How does one small protein cover a surface that mixes greasy side chains with acidic ones and with backbone groups that would otherwise bond to water? This site on an ANR family transcriptional regulator poses that problem to a 90-residue minibinder.

Target sequence: MSLLLQRVECMKEYSRLAGLAEESELRGEWREAALLWEKAAEIGQQINHGEGAKERAESCLRNMRGQENDD

Starting binder: SISLDEFLLNGSPEEIDRFVDENAKSLEYAFLSWMRYQRKKFGDKRSERQLRRIFFGILKGAFKTFGYQLKKGKSEKEAMKAVEPYLKAL

Backbone model:
Amino acid sequence: MSLLLQRVECMKEYSRLAGLAEESELRGEWREAALLWEKAAEIGQQINHGEGAKERAESCLRNMRGQENDD
Amino acid sequence: SISLDEFLLNGSPEEIDRFVDENAKSLEYAFLSWMRYQRKKFGDKRSERQLRRIFFGILKGAFKTFGYQLKKGKSEKEAMKAVEPYLKAL
């Protein structure tokens, strides 16, 4: 499989996972969102963008802990 | 179904543009990730609109370049060498 096809498939899968992660964030499902961002980060390493998704996953975990503490 | 290589081999520049445009939503977060990387690593100060045009333009250029090489009878390996600059920009 060519690197071009591989790169495009990585970009599409990253976008799919990031979209799902954002949907979970909007529902306040921070644990699910963090897991989805972690998966997106794994894909993003192949397209040099995994650091951003990793930061989003960490943010989701912080929100989860804050939500649990407030409740 | 038609493989991506077969589509790029037979497709016109206009068909390739349309394919990328029709798939832009499925690539939205890849674009956003790329834009943030450009800003963070390179200090890129261009607007989101300008960077979006650049991201999808690079993708369209990569597809057209790959297809053009195949139309000239080049192997997939040879076509990939022509595309490498685009992949490095993405």

All structures and outcomes here are computed predictions, and none has been checked by experiment. Each mutant alters the reference, meaning the best binder so far.

## Position 37

Binder Tyr37, in helix 2, rests against target His49. What does p.Tyr37Lys do?

Result: The mutant comes out far ahead in the prediction and becomes the reference. Lys37 keeps the His49 contact and hydrogen-bonds to the backbone of target Asn48, which probably helps anchor this target loop.

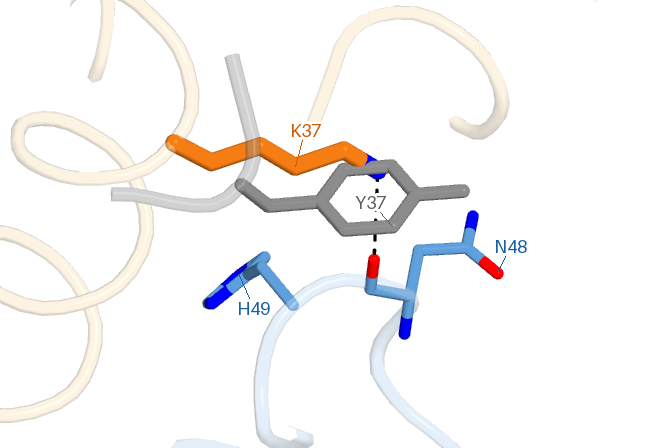
p.Tyr37Lys beside target Asn48 and His49, with the old side chain gray, the new one orange and target residues blue. Only one of the repeated predictions is pictured each time, with dashes for its possible hydrogen bonds; only those that persist from model to model count as bonds in the text.

## Positions 30 and 34

Binder Ala30 touches target Met11 and makes a backbone hydrogen bond to Ser15, while binder Trp34 grazes target His49. How does p.Ala30Pro/p.Trp34Phe fare?

Result: It falls far behind in the prediction, with no reliable binding arrangement. Proline may disturb helix 2, but this pair cannot apportion the blame.

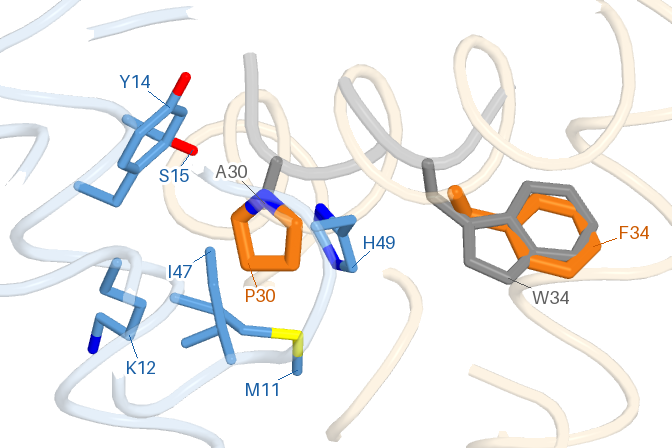
p.Ala30Pro/p.Trp34Phe laid onto the reference pose, near target Met11, Ser15 and His49.

## Positions 30 and 66

Binder Ala30 meets target Met11 and Ser15, and Phe66 in binder helix 3 meets target Leu4. What follows from p.Ala30Ser/p.Phe66Asn?

Result: A much weaker binder is expected. Ser30 adds hydrogen bonds to both partners and Asn66 still touches Leu4, but contacts elsewhere with target Leu4, Arg7 and His49 are lost. The fit may have shifted, through either change.

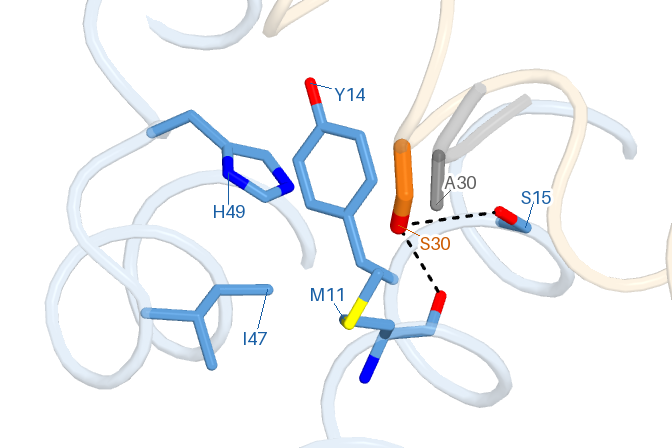
p.Ala30Ser near target Met11, Tyr14 and Ser15.

## Positions 5 and 63

Asp5 in binder helix 1 hardly reaches target Met1, and Phe63 in helix 3 lies against target Leu4 and Val8. Where does p.Asp5Arg/p.Phe63Leu land?

Result: It comes out ahead in the prediction, and both changes enter the reference. Arg5 brushes target Leu5, Leu63 retains only Leu4, and binder Met80 gains target Ser2. These contacts do not readily explain the gain, and neither change can claim it alone.

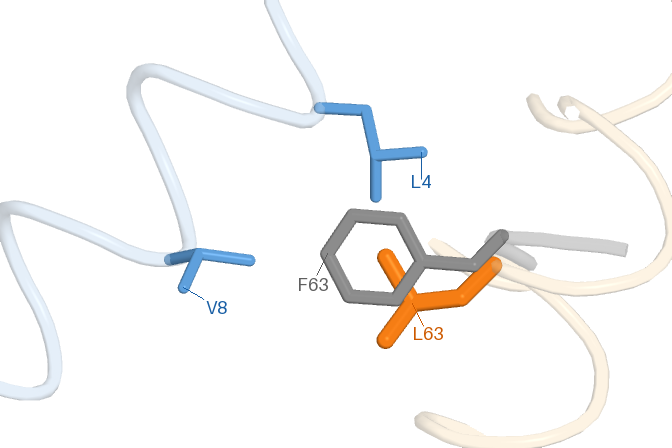
p.Phe63Leu beside target Leu4 and Val8.

## Position 29

Tyr29 in binder helix 2 spans target Tyr14, Ser15, Ala18, Gly19 and Glu22, hydrogen-bonding to Glu22. What happens with p.Tyr29Leu?

Result: The mutant is expected to bind more weakly. Leu29 loses Tyr14, Gly19 and the bond to Glu22, suggesting that the ring's breadth and its hydroxyl matter.

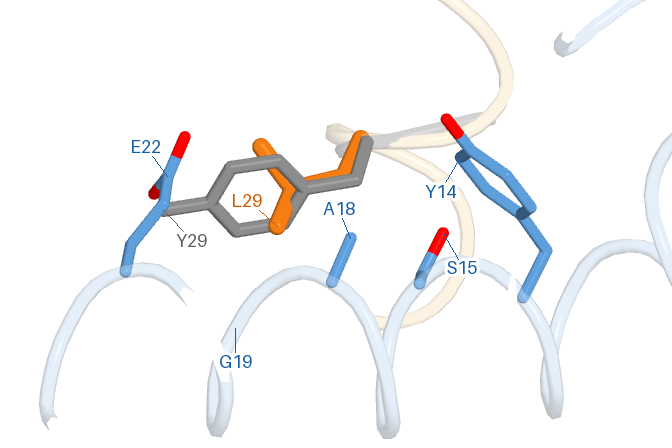
p.Tyr29Leu against target Tyr14, Ser15, Ala18, Gly19 and Glu22.

## Position 30

Binder Ala30 sits against target Met11 and Ser15. How does an amide do here, in p.Ala30Asn?

Result: The prediction puts it far behind and yields no trustworthy complex. This single change suggests that there is little room beyond a methyl group, consistent with the earlier proline and serine mutants.

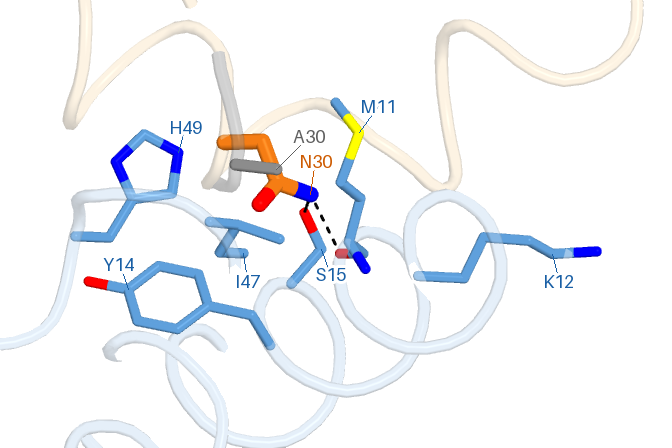
p.Ala30Asn among target Met11, Tyr14, Ser15 and His49.

## Position 34

In the current reference, binder Trp34 leans on target His49. What does p.Trp34Phe do by itself?

Result: Expected binding is much weaker. Phe34 only skims His49, and binder Lys37 loses its bond to target Asn48. The larger indole may hold this loop in position.

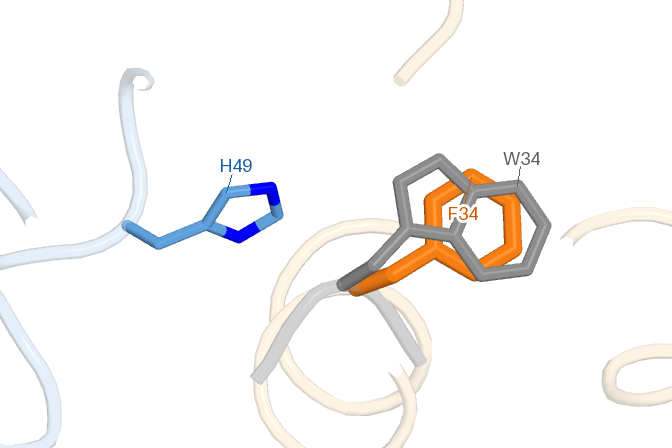
p.Trp34Phe beside target His49.

## Position 62

Ala62 in binder helix 3 lies just within reach of target Leu4. What comes of lengthening it with p.Ala62Arg?

Result: The mutant trails far behind in the prediction, and its placement is uncertain. A long, charged side chain probably cannot fit beside this leucine.

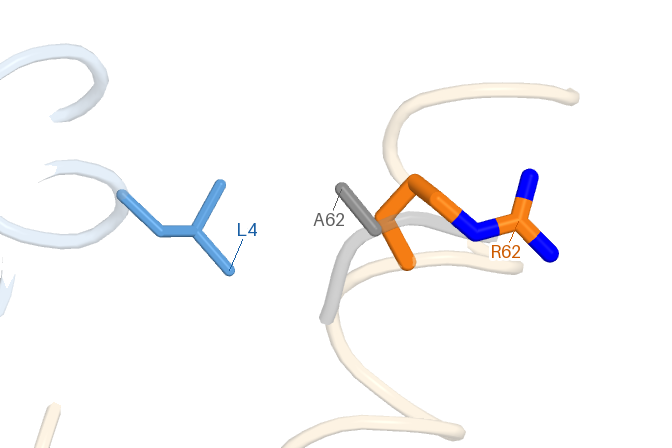
p.Ala62Arg beside target Leu4.

## Position 37 again

Binder Lys37 bonds to the backbone of target Asn48 and touches His49. How does another cation, p.Lys37Arg, compare?

Result: It comes out behind in the prediction. Arg37 keeps the hydrogen bond but loses His49, so lysine's advantage over both arginine and tyrosine may lie in making the two contacts together.

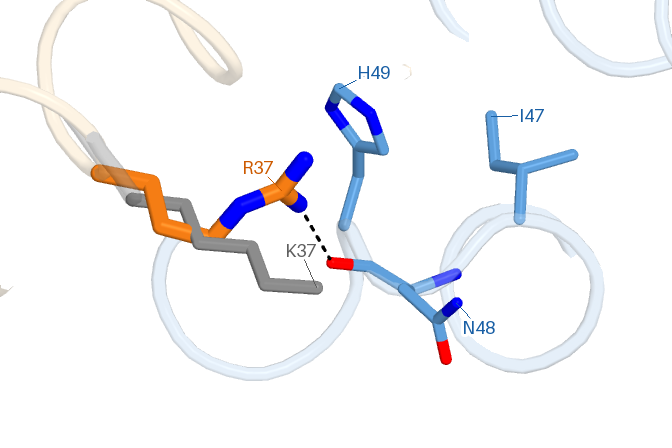
p.Lys37Arg near target Ile47, Asn48 and His49.

## Position 41

Lys41 in binder helix 2 forms a salt bridge with target Glu51. What is the effect of p.Lys41Tyr?

Result: A weaker binder is expected. Tyr41 hydrogen-bonds to Glu51, and binder Lys37 lets go of target Asn48. A neutral hydroxyl seems a poor substitute for the charge.

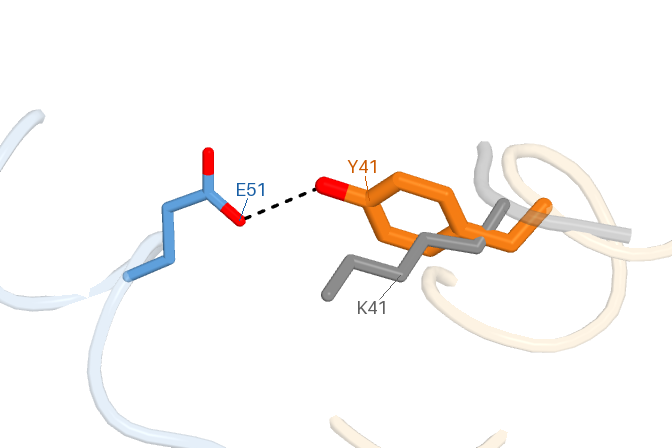
p.Lys41Tyr beside target Glu51.

## Position 59

Leu59 in binder helix 3 contacts target Met11. How does the interface respond to p.Leu59Glu?

Result: The mutant drops far behind in the prediction, without a dependable docking arrangement. Burying a carboxylate against methionine is the likely cost.

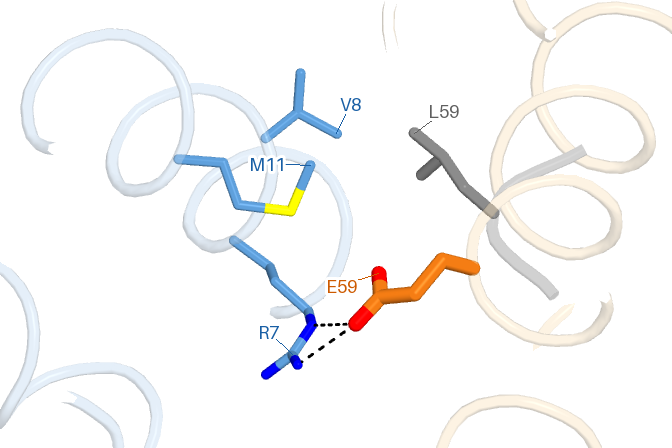
p.Leu59Glu near target Arg7, Val8 and Met11.

## Position 87

Leu87 in binder helix 4 rests on target Leu3, Leu4 and Arg7. What about p.Leu87Asn?

Result: The prediction is about level, and the reference stays. Asn87 only grazes those residues, but new contacts from binder Ala62 and Leu90 may compensate.

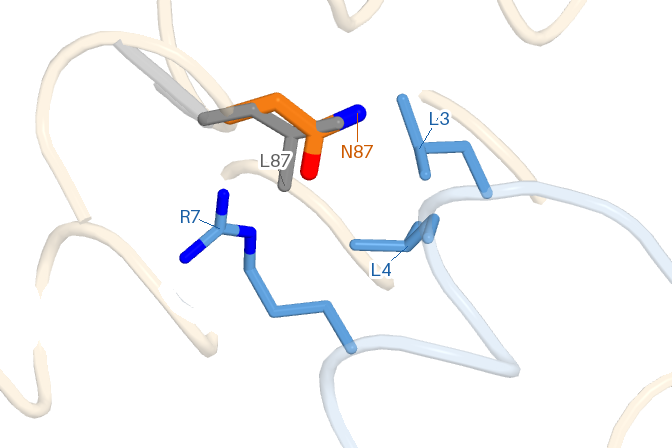
p.Leu87Asn beside target Leu3, Leu4 and Arg7.

## Position 66

Binder Phe66 now touches target Ser2 and Leu4. Does the hydroxyl of p.Phe66Tyr matter?

Result: Expected binding is essentially unchanged, so Phe66 stays. Tyr66 has the same partners, suggesting that the shared ring does the work.

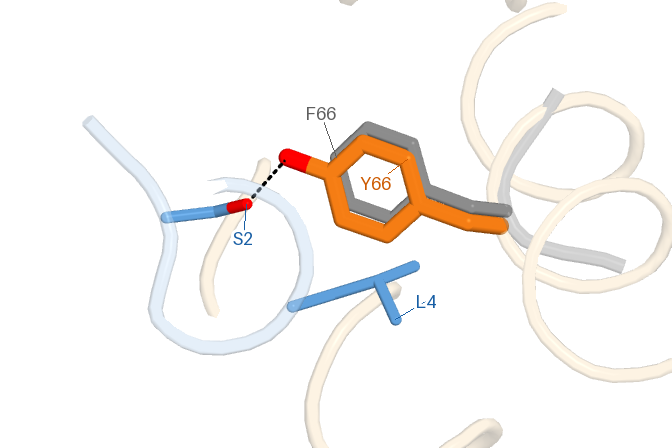
p.Phe66Tyr beside target Ser2 and Leu4.

## Position 29 again

Binder Tyr29 lies along the target helix from Tyr14 to Glu22. What does p.Tyr29Glu bring?

Result: It comes out far behind in the prediction, with no credible bound arrangement. Like leucine, glutamate lacks the ring, and it may also repel target Glu22.

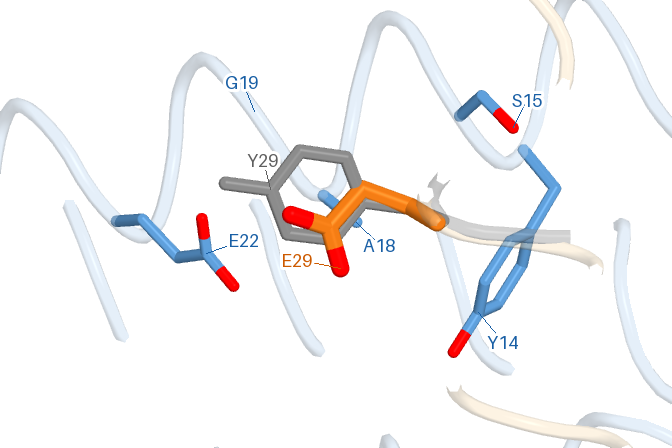
p.Tyr29Glu near target Tyr14, Ala18 and Glu22.

## Position 90

The binder's terminal Leu90 lightly touches target Arg7, Ile47 and His49. How does p.Leu90Tyr fare?

Result: This is expected to be a much weaker binder. Tyr90 makes similarly faint contact with target Arg7, Asn48 and His49, which leaves the large loss unexplained.

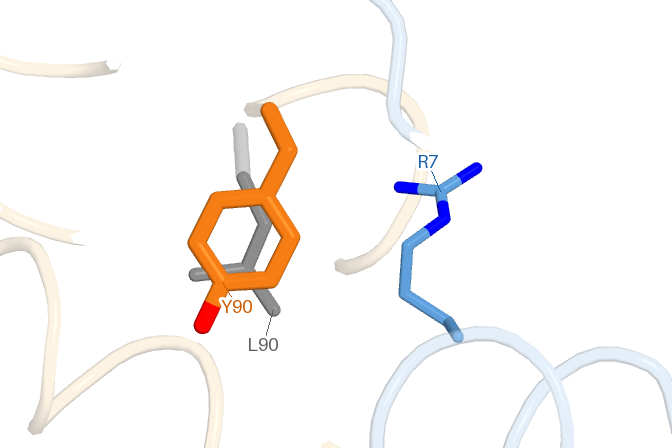
p.Leu90Tyr beside target Arg7.

## Position 33

Ser33 in binder helix 2 touches target Tyr14 and hydrogen-bonds to His49 and the Gly50 backbone. What follows from p.Ser33Asp?

Result: The mutant roughly ties in the prediction and is not kept. Asp33 adds packing against His49 and a bond to the backbone of target Gly52, perhaps offset by the cost of stripping water from its charge.

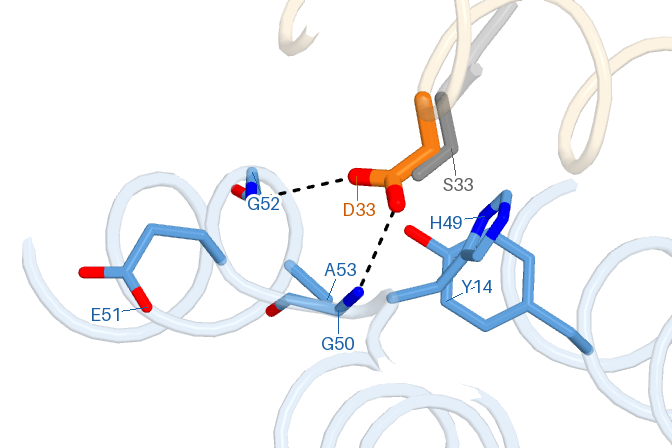
p.Ser33Asp among target Tyr14, His49, Gly50 and Gly52.

## Positions 30 and 87

Binder Ala30 meets target Met11 and Ser15, while binder Leu87 meets target Leu3, Leu4 and Arg7. Where does p.Ala30Leu/p.Leu87Val land?

Result: It lands far behind in the prediction and cannot be placed with confidence. Crowding at position 30 is the likelier cause, since position 87 tolerates asparagine, though neither change is isolated.

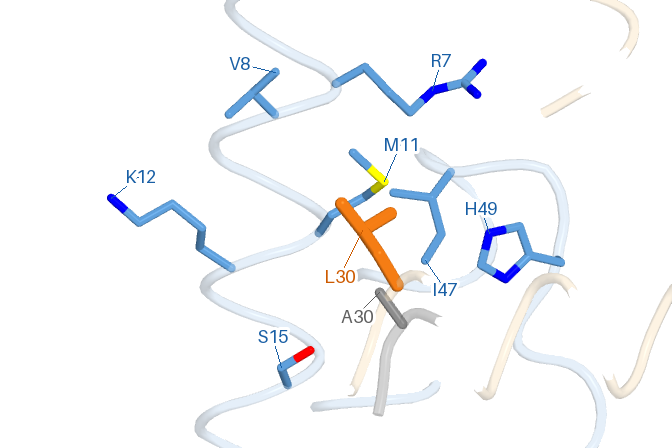
p.Ala30Leu laid onto the reference pose, near target Met11, Ser15 and His49.

## Position 80

Met80 in binder helix 4 lies against target Ser2, Leu3 and Leu4. What does an acid do here, in p.Met80Asp?

Result: A stronger binder is expected, and it becomes the reference. Asp80 hydrogen-bonds to Ser2 and the backbones of Leu3 and Leu4, while binder Glu76 gains a bond to the Ser2 backbone. Asp80 probably caps the start of the target helix, where backbone NH groups lack helical partners.

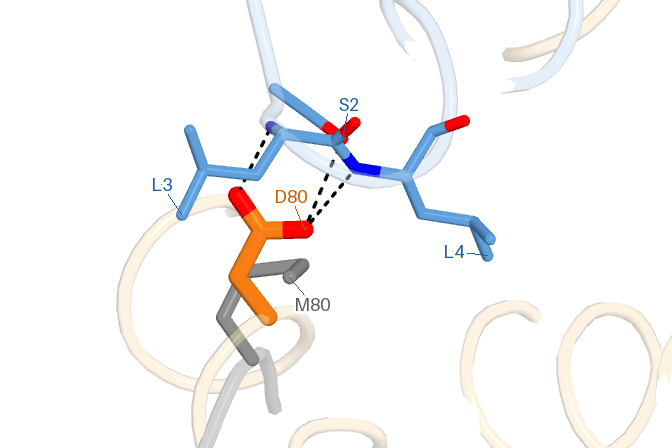
p.Met80Asp beside target Ser2, Leu3 and Leu4.

## Position 5

Binder Arg5 now rests against target Leu5. What happens when p.Arg5Met removes its charge?

Result: The prediction hardly moves, and Arg5 stays. Met5 also contacts Leu5, so the charge seems dispensable.

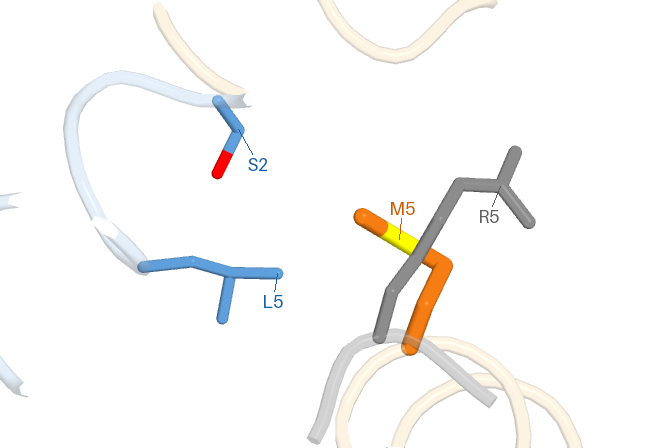
p.Arg5Met near target Ser2 and Leu5.

## What the predictions favor

The best design carries p.Asp5Arg/p.Tyr37Lys/p.Phe63Leu/p.Met80Asp. It comes out far ahead of the start in the prediction, with a confidently modelled interface.

Its sequence: SISLREFLLNGSPEEIDRFVDENAKSLEYAFLSWMRKQRKKFGDKRSERQLRRIFFGILKGALKTFGYQLKKGKSEKEADKAVEPYLKAL

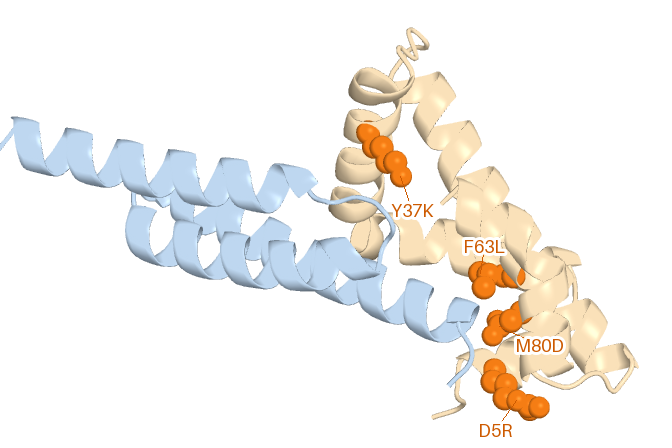
The whole final complex, with the target pale blue, the binder pale orange and side chains that differ from the start as orange spheres.

So what does this target want? Along its first helix, the predictions favor a binder with a broad tyrosine at 29, small alanines at 30 and 62, and a nonpolar leucine at 59. Where that helix begins, they favor aspartate at 80 to accept backbone hydrogen bonds. Around target Asn48, His49 and Glu51, they prefer tryptophan at binder position 34 and lysines at 37 and 41.

Binder positions 5, 33, 66 and 87 each tolerate an alternative, and extra hydrogen bonds alone guarantee no gain. The predictions argue against bulk at 30, arginine at 62, acids at 29 or 59, a smaller ring at 34 and tyrosine at 90.